# Mutating a nanobody against an L7Ae-family protein

The target was a ribosomal protein L7Ae/L30e/S12e/Gadd45 domain-containing protein from a Tissierellia bacterium.

Target sequence: MNSGEVWKTKVLSLLGFAAKSGNLVTGSFAVDRALKEGSIDLLLFSEETSKKTIASFLHQRDLPSAVLTDSATMSKLTGVSNRHVFAVKRGKLAEAMIKEISRR

Starting nanobody sequence: QVQLVESGGGVVQTGDSLMLSCTVSGHTSRIYSRGWFRQTPRKQREFVAAIRGSDGSTIYGNSVKGRFTVSRDNAKNMVYLRMNSLKPEDTAVYFCAVGKLFQDLTTDPDDFHYWGQGTQVTVSS

The two are predicted to dock like this:
């Protein structure tokens, strides 16, 4: 039993809201650009994201980061398919997600 | 950017104890996992031990379970490995490593994003 699943459920709910409200950047190329522009507060990855890709983004910016769930579930929640890397824009949703990750 | 420096390696005898230390500096916030790996010239890097920074839960490699203890001091940004009952097969370069991705505690070296240069431990028969 994974005691950390509660935080994932809460963050996944907020991910859907971030997508609907225009607060989510999706896809490696778009996230890379958004990081350079500087208004990203949180990085999120699918379970299928290669570990080298994750490390590359982590070394780019020192931001809160997490692996959430499989790509299919993330696609369903966000409305975009075949994406593994996501970024949440600065704002209330990012703050809420970061608090859940920080709690555990 | 995170820097790691190991210390405490050396030459010891079979049955001896040794304590390795790792100083972590730089951007040290959000370090979720801390671990030790070891490498011999002829083998792949072997997982030794890891500890979760938040609650102190630990995982050990099968070859060291019961003999080695991993610990940390979050306030001092230190990671430790206490090695008891050392054997010649424990001879290796020992590396400290940390992970900055929030996830379950892992034994996979690819989940550790910053690595030290290593310290040699040699156990004589």
């Amino acid at each position: 039993m994974n005691s950390g699943e509660v935080w994932k459920t809460k963050v996944l709910s907020l991910l859907g809201f971030a997508a609907k409200s225009g607060n989510l950047v999706t896809g490696s190329f778009a996230v890379d650009r958004a990081l350079k522009e500087g208004s990203i507060d949180l990085l999120l990855f699918s379970e299928e994201t290669s570990k080298k890709t994750i490390a590359s983004f982590l070394h780019q910016r020192d931001l809160p980061s997490a692996v959430l769930t499989d790509s299919a579930t993330m696609s369903k929640l966000t409305g975009v398919s075949n994406r593994h890397v996501f970024a949440v824009k600065r704002g209330k949703l990012a703050e809420a997600m970061i608090k859940e990750i920080s709690r555990r | 950017q995170v820097q790691l420096v190991e210390s405490g390696g050396g030459v010891v005898q079979t049955g001896d104890s040794l304590m390795l230390s790792c100083t972590v500096s730089g951007h040290t916030s959000r370090i979720y996992s801390r671990g030790w790996f070891r490498q011999t010239p002829r083998k792949q890097r072997e997982f030794v031990a890891a500890i979760r920074g938040s609650d102190g839960s630990t995982i050990y490699g099968n070859s060291v379970k019961g003999r080695f203890t991993v610990s940390r001091d979050n306030a001092k940004n230190m990671v430790y490995l206490r090695m008891n009952s050392l054997k010649p097969e424990d001879t290796a370069v020992y590396f400290c490593a940390v992970g900055k991705l929030f996830q379950d505690l892992t034994t996979d070296p690819d989940d550790f994003h910053y690595w030290g240069q290593g310290t040699q431990v040699t156990v004589s028969s």

The target site comprised a helix bearing Lys51, Ile54, Ala55, Leu58 and His59, a loop including Asp62, Leu63 and Pro64, strand residues Phe45 and Ser65 to Val67, and a terminal stretch from Ile101 to Arg104. The nanobody met it mainly through its CDR1 and CDR3 loops. Numbering is sequential along each chain and follows no antibody scheme.

All structures and binding outcomes here were computational estimates, and none was measured. Each step mutated the best design so far and was compared with it.

Step 1. The variant changing tyrosine 32 to leucine was predicted to be a weaker binder than the starting design. Tyr32, in CDR1, had only grazed the target's Ile101, yet the variant could not be placed reliably on the target. So faint a contact did not explain the loss, although the ring may have helped support the binder's loops.

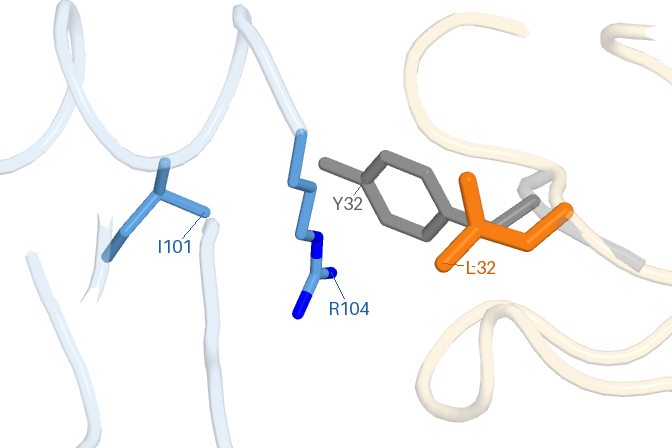
Tyrosine 32 to leucine near target Ile101 and Arg104, with the old side chain gray, the new one orange and target residues blue. Only one of the repeated predictions is pictured each time, with dashes for its possible hydrogen bonds; only those that persist from model to model count as bonds in the text.

Step 2. With the mutations tyrosine 32 to leucine and histidine 113 to glutamine, the modelled complex weakened greatly. His113, in CDR3, had rested against the target's Ala55 and Leu58, with its backbone hydrogen-bonded to the target's His59. No dependable binding arrangement emerged. The drop exceeded that for Leu32 alone, suggesting a further cost at position 113.

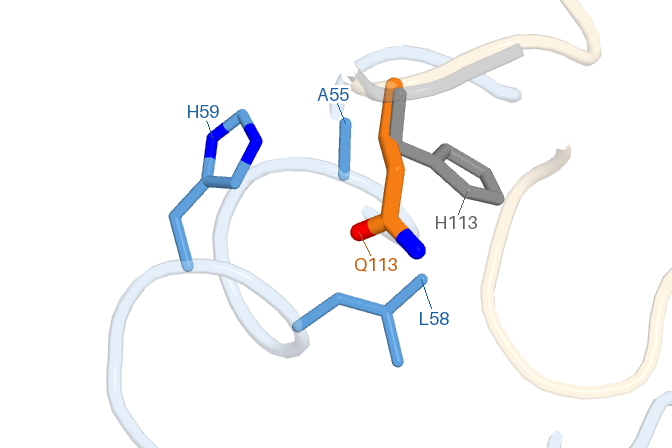
Histidine 113 to glutamine, laid onto the earlier pose beside target Ala55, Leu58 and His59.

Step 3. Threonine 58 to alanine was evaluated, and the predicted verdict was neutral. Neither side chain at this CDR2 position made a consistent contact with the target, so removing the hydroxyl and methyl groups apparently mattered little. The starting design stayed in place.

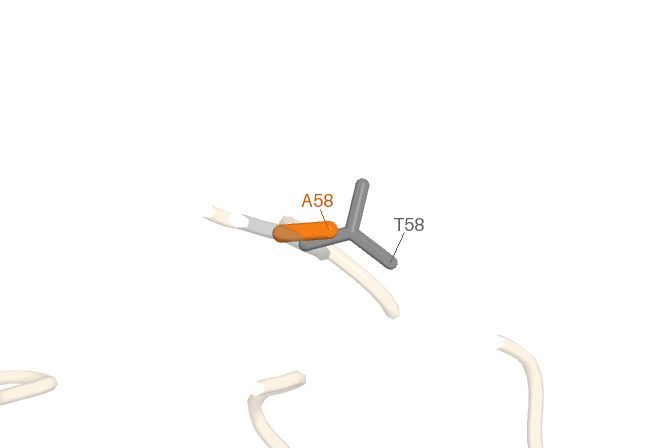
Threonine 58 to alanine, with no target residue near enough to draw.

Step 4. With aspartate 110 to glutamate and histidine 113 to glycine in place, predicted binding fell sharply. Asp110 in CDR3 had lain against the target's Lys51, and the variant's position on the target became uncertain. Glutamate kept the charge on a longer arm, while glycine removed a ring and probably loosened the backbone. Their effects could not be separated.

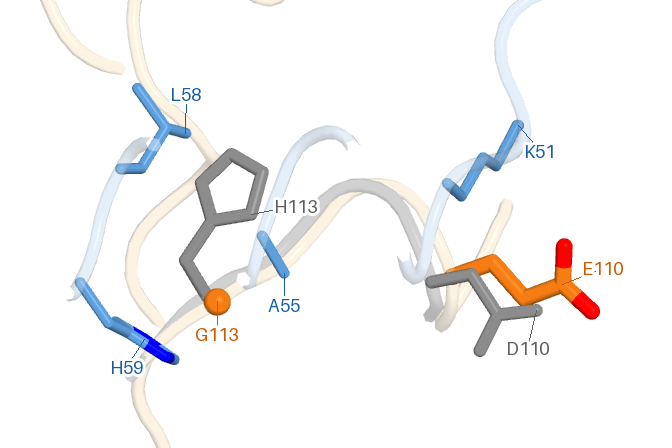
Histidine 113 to glycine and aspartate 110 to glutamate, laid onto the earlier pose near target Lys51, Ala55, Leu58 and His59.

Step 5. The aspartate 111 to serine variant was expected to bind far more weakly than the best design so far. Asp111, in CDR3, had nestled against the target's Lys51 and formed a salt bridge with it. Short, neutral serine could not supply that charge pairing, which plausibly explained why the model no longer settled on a binding mode.

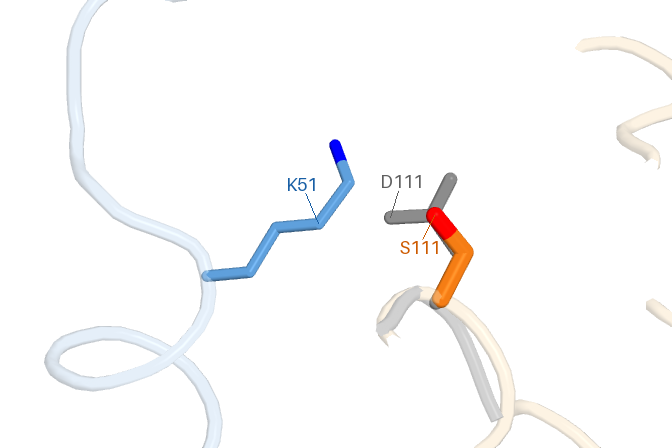
Aspartate 111 to serine beside target Lys51.

Step 6. Owing to the pair leucine 101 to aspartate and phenylalanine 102 to histidine, the computed complex became much weaker and its geometry unreliable. In CDR3, Leu101 had filled a largely hydrophobic patch formed by target Phe45, Ile54, Ser65, Ala66 and Val67. Phe102 had touched target Trp7, Ala66, Ile101 and Arg104, and shared a backbone hydrogen bond with Ser65. Burying polar groups costs them their contact with water, so either mutation could have hurt.

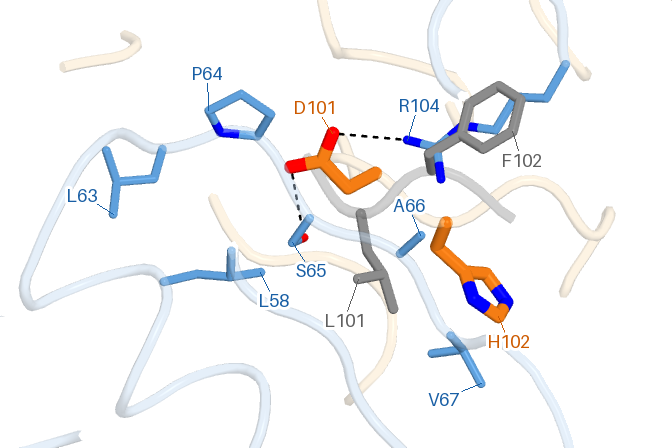
Leucine 101 to aspartate and phenylalanine 102 to histidine near target Leu58, Leu63 to Val67, and Arg104.

Step 7. For phenylalanine 102 to valine with aspartate 111 to tyrosine, the computed verdict was a loss. Valine offered less surface than the ring it replaced, and tyrosine gave up the salt bridge to the target's Lys51. Without a trustworthy model of the complex, neither could be singled out.

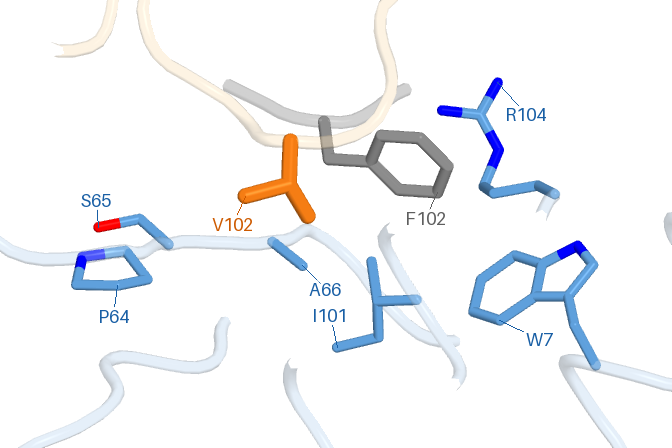
Phenylalanine 102 to valine among target Trp7, Pro64, Ser65, Ala66, Ile101 and Arg104.

Step 8. With serine 29 to arginine and leucine 101 to aspartate in place, modelled binding dropped steeply, and no clear docking position was found. Ser29 in CDR1 had only brushed the target's Asp62. A carboxylate in the hydrophobic patch, shared with step 6, was the likelier cause, though it was never tested alone.

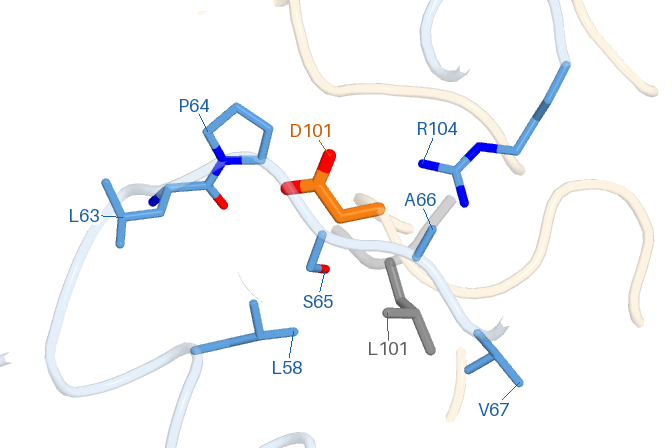
Leucine 101 to aspartate near target Leu58, Leu63 to Val67, and Arg104.

Step 9. The variant carrying only histidine 113 to glutamine was predicted to be a much weaker binder, with an uncertain orientation. This isolated the second mutation of step 2. Glutamine has the same backbone hydrogen-bonding groups, so the likely deficit was the flat ring that had fitted against target Ala55 and Leu58.

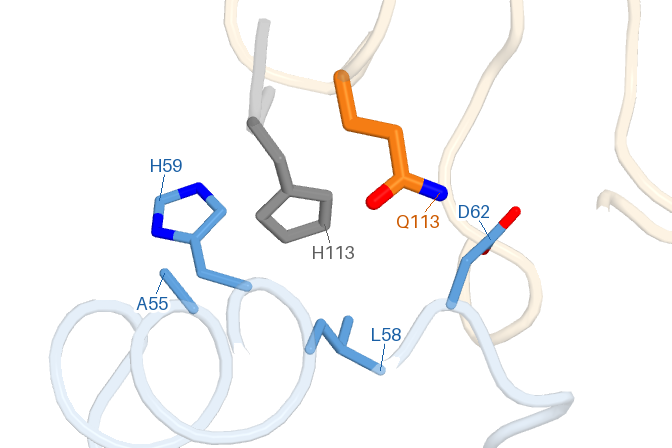
Histidine 113 to glutamine near target Ala55, Leu58, His59 and Asp62.

Step 10. Owing to phenylalanine 112 to tyrosine and tyrosine 114 to phenylalanine together, the modelled complex strengthened, and this became the best design so far. In CDR3, position 112 had no regular target contact before or after, while both rings at 114 lay against the target's His59. The binder's framework Gln1 gained hydrogen bonds to the backbone of target Leu58 and His59, but Phe102 lost its bond to target Ser65 and its contact with Ala66. A small shift in seating may have helped, though neither mutation could be credited alone.

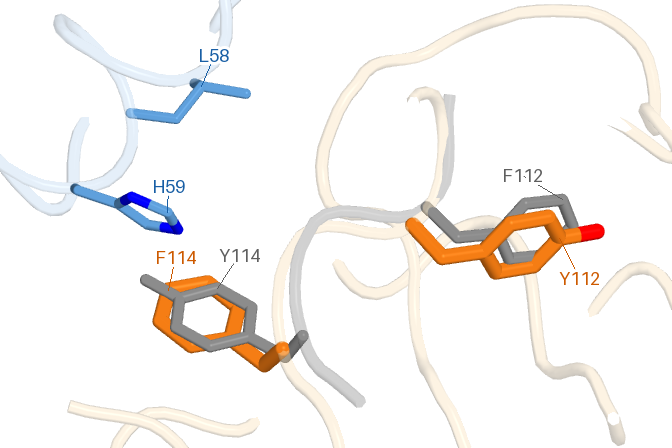
Tyrosine 114 to phenylalanine and phenylalanine 112 to tyrosine, with target Leu58 and His59.

Step 11. Histidine 113 to glutamine was evaluated on this new background, and the predicted verdict was a large loss. His113 had still been touching target Ala55 and Leu58, and its replacement again left the complex poorly defined. The mutations on either side had apparently not made it dispensable.

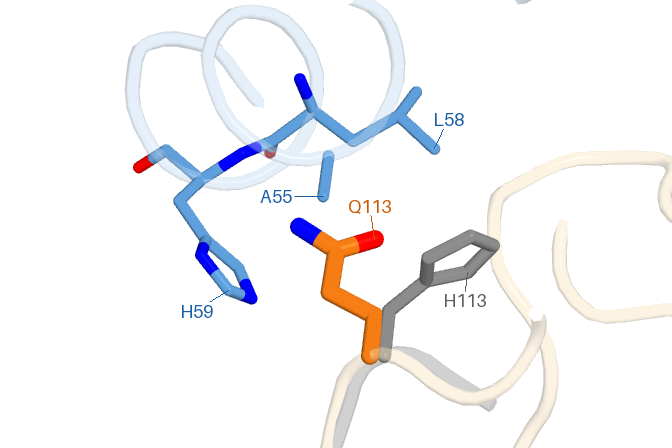
Histidine 113 to glutamine, superimposed on the earlier pose at target Ala55, Leu58 and His59.

Step 12. With histidine 27 to tyrosine and serine 54 to proline in place, predicted binding stayed about level. His27 in CDR1 had packed against and hydrogen-bonded to the target's Asp62, which tyrosine scarcely reached. Position 54 in CDR2 skimmed target Arg104 either way. The binder's Thr28 and Ser29 gained hydrogen bonds to Asp62, perhaps offsetting others lost by His27, Gln1 and Arg30. The pair was not kept.

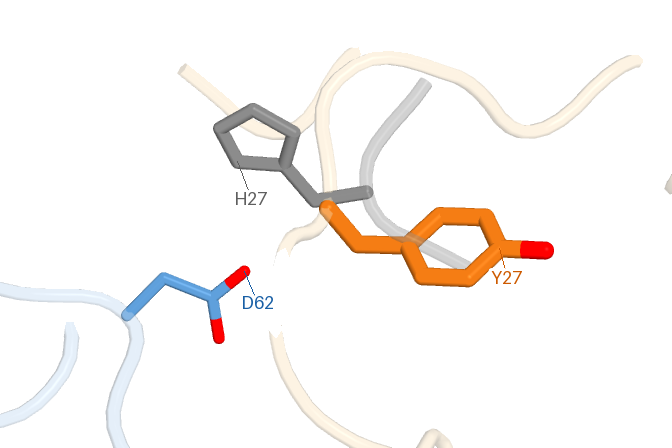
Histidine 27 to tyrosine beside target Asp62.

Step 13. The variant combining aspartate 111 to methionine with histidine 113 to tyrosine was computed to be a far weaker binder and could not be docked convincingly. Methionine removed the charge facing target Lys51, and tyrosine brought a larger ring to target Ala55 and Leu58. The lost charge might have sufficed, so this said little about tyrosine itself.

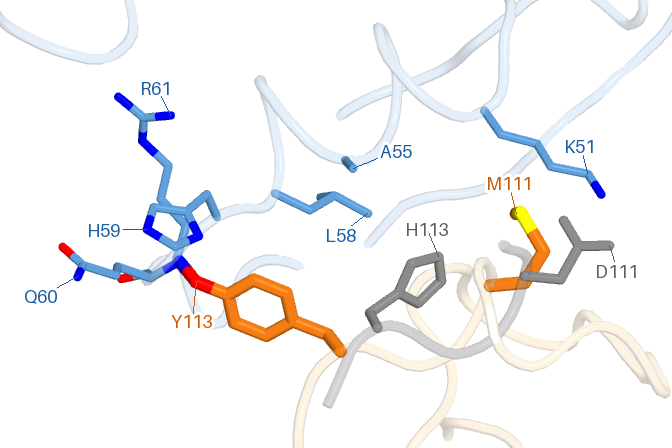
Histidine 113 to tyrosine and aspartate 111 to methionine near target Lys51, Ala55 and Leu58 to Arg61.

Step 14. Owing to arginine 30 to lysine plus aspartate 111 to glutamate, the predicted complex weakened severely and lost its defined arrangement. Arg30 in CDR1 had lain along target Asp62, Leu63 and Pro64, forming a salt bridge with Asp62 and a hydrogen bond to its backbone. Both mutations preserved charge, suggesting that reach or shape also mattered at one or both positions.

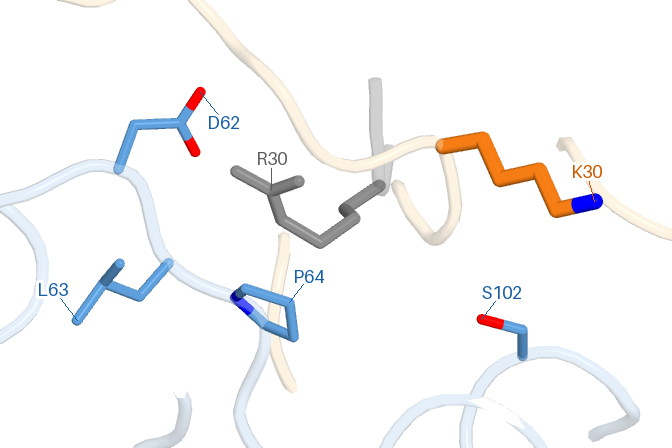
Arginine 30 to lysine near target Asp62, Leu63, Pro64 and Ser102.

Step 15. For arginine 30 to aspartate, the modelled verdict was a loss. A negative charge now sat close to the target's Asp62, probably turning attraction into repulsion. The binder's Gln1 also lost its hydrogen bonds and His27 its packing on Asp62, while Tyr32 gained contact with target Arg104.

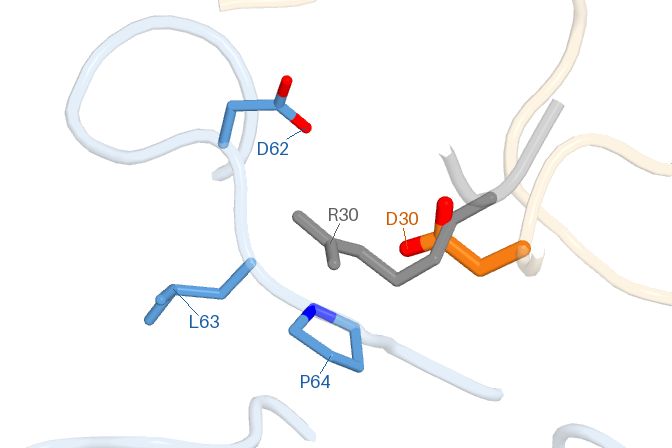
Arginine 30 to aspartate beside target Asp62, Leu63 and Pro64.

Step 16. With serine 29 to lysine and arginine 30 to asparagine in place, predicted binding rose greatly, and both were carried forward. Asn30 gave up the salt bridge but hydrogen-bonded to target Asp62 and still packed against Leu63 and Pro64. Lys29 made only a glancing contact with Asp62, where serine had no steady one, but may have preserved a useful positive charge nearby. The binder's Phe102 also recovered its bond to target Ser65 and its contact with Ala66. The gain belonged to the pair.

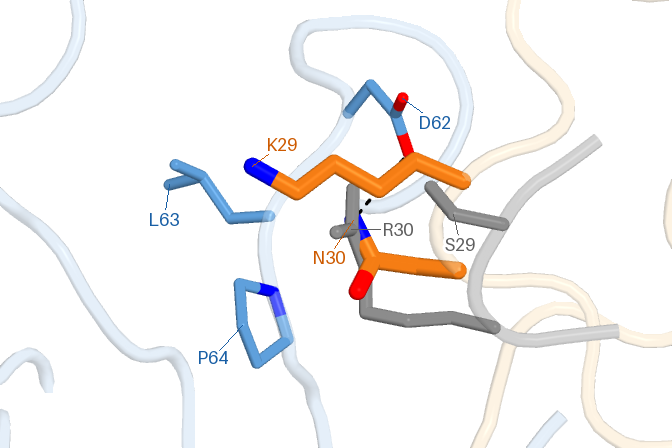
Arginine 30 to asparagine and serine 29 to lysine at target Asp62, Leu63 and Pro64.

Step 17. The variant with leucine 101 to lysine and phenylalanine 102 to methionine was predicted to bind much more weakly. Lys101 retained contact with target Ile54 and Val67 but lost Phe45, Ser65 and Ala66. Met102 kept the backbone bond to target Ser65 but left Trp7 and Ala66. A charge in the hydrophobic patch was again a plausible cause, though methionine could have contributed.

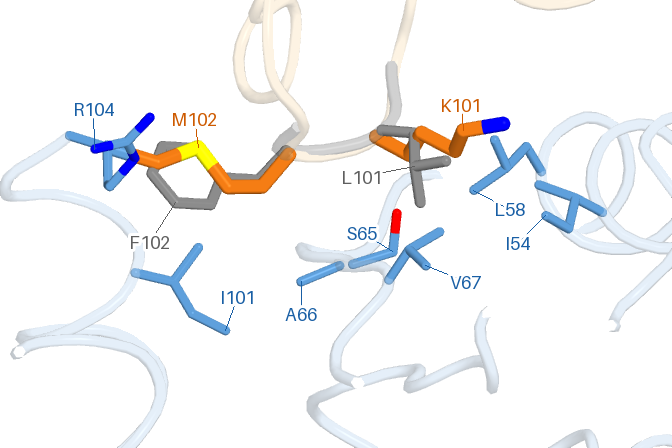
Phenylalanine 102 to methionine and leucine 101 to lysine among target Ile54, Leu58, Ser65 to Val67, Ile101 and Arg104.

Step 18. Owing to phenylalanine 102 to isoleucine, the computed complex strengthened, giving a new best design so far. Ile102 gave up the ring's contacts with target Trp7, Ala66 and Arg103, and sat against Pro64 and Ile101. Its backbone kept the bond to target Ser65 and added one to Arg104. The binder's Leu101 meanwhile exchanged target Val67 for Leu58. The compact, branched side chain may have let the loop seat more snugly.

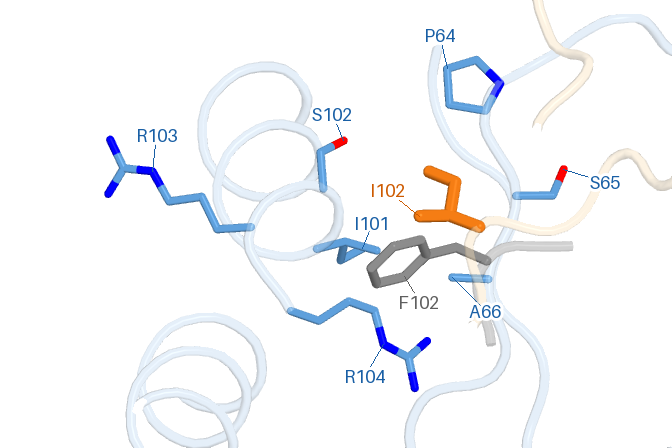
Phenylalanine 102 to isoleucine near target Pro64 to Ala66 and Ile101 to Arg104.

Step 19. Isoleucine 102 to tyrosine was evaluated, and the predicted verdict was a large loss. The ring reached target Trp7 and Ala66, kept the Ser65 backbone bond and hydrogen-bonded to Arg104, but left Pro64. The binder's Leu101 slipped from target Leu58 back to Val67, and Asn30 lost its packing on target Asp62 and its bond to that backbone. Despite its wider contacts, the bulky ring seemed to disturb the fit elsewhere.

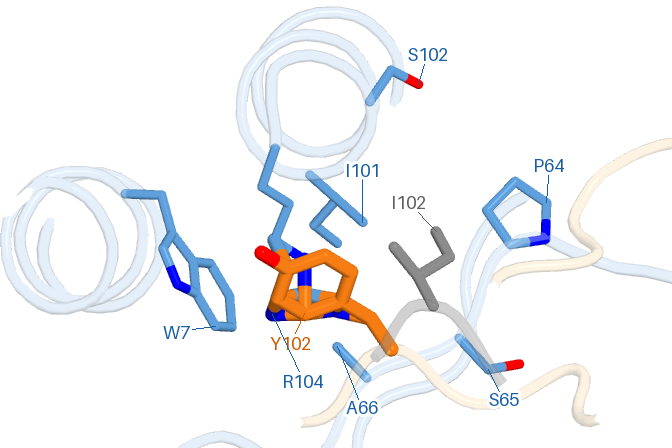
Isoleucine 102 to tyrosine among target Trp7, Pro64 to Ala66, Ile101, Ser102 and Arg104.

The best design overall came from step 18 and carried Lys29, Asn30, Ile102, Tyr112 and Phe114. It was predicted to bind far better than the starting nanobody, with a confidently modelled interface.

Final sequence: QVQLVESGGGVVQTGDSLMLSCTVSGHTKNIYSRGWFRQTPRKQREFVAAIRGSDGSTIYGNSVKGRFTVSRDNAKNMVYLRMNSLKPEDTAVYFCAVGKLIQDLTTDPDDYHFWGQGTQVTVSS

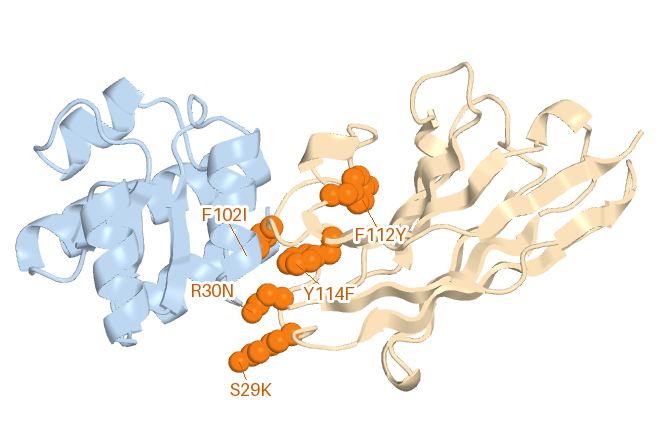
The final complex, with the target pale blue, the binder pale orange and the mutated side chains as orange spheres.

Against this target, the predictions favored a hydrophobic CDR3 core: leucine at binder position 101, against target Phe45, Ile54 and Leu58, and isoleucine at 102, against target Pro64 and Ile101 with its backbone bonded to Ser65 and Arg104. Along the target helix, they favored Asp111 facing Lys51, accompanied by Asp108 and Asp110, and His113 against Ala55 and Leu58, flanked by the Tyr112 and Phe114 pair. At the target's Asp62 loop, they favored neutral, hydrogen-bonding Asn30 together with Lys29, while the binder's Lys100 supplied a salt bridge.

The predictions argued against an acid at binder position 30, tyrosine at 102, leucine in place of Tyr32, and replacing Asp111 or His113. Charged residues at 101 also fared badly, though they were only tried alongside other mutations.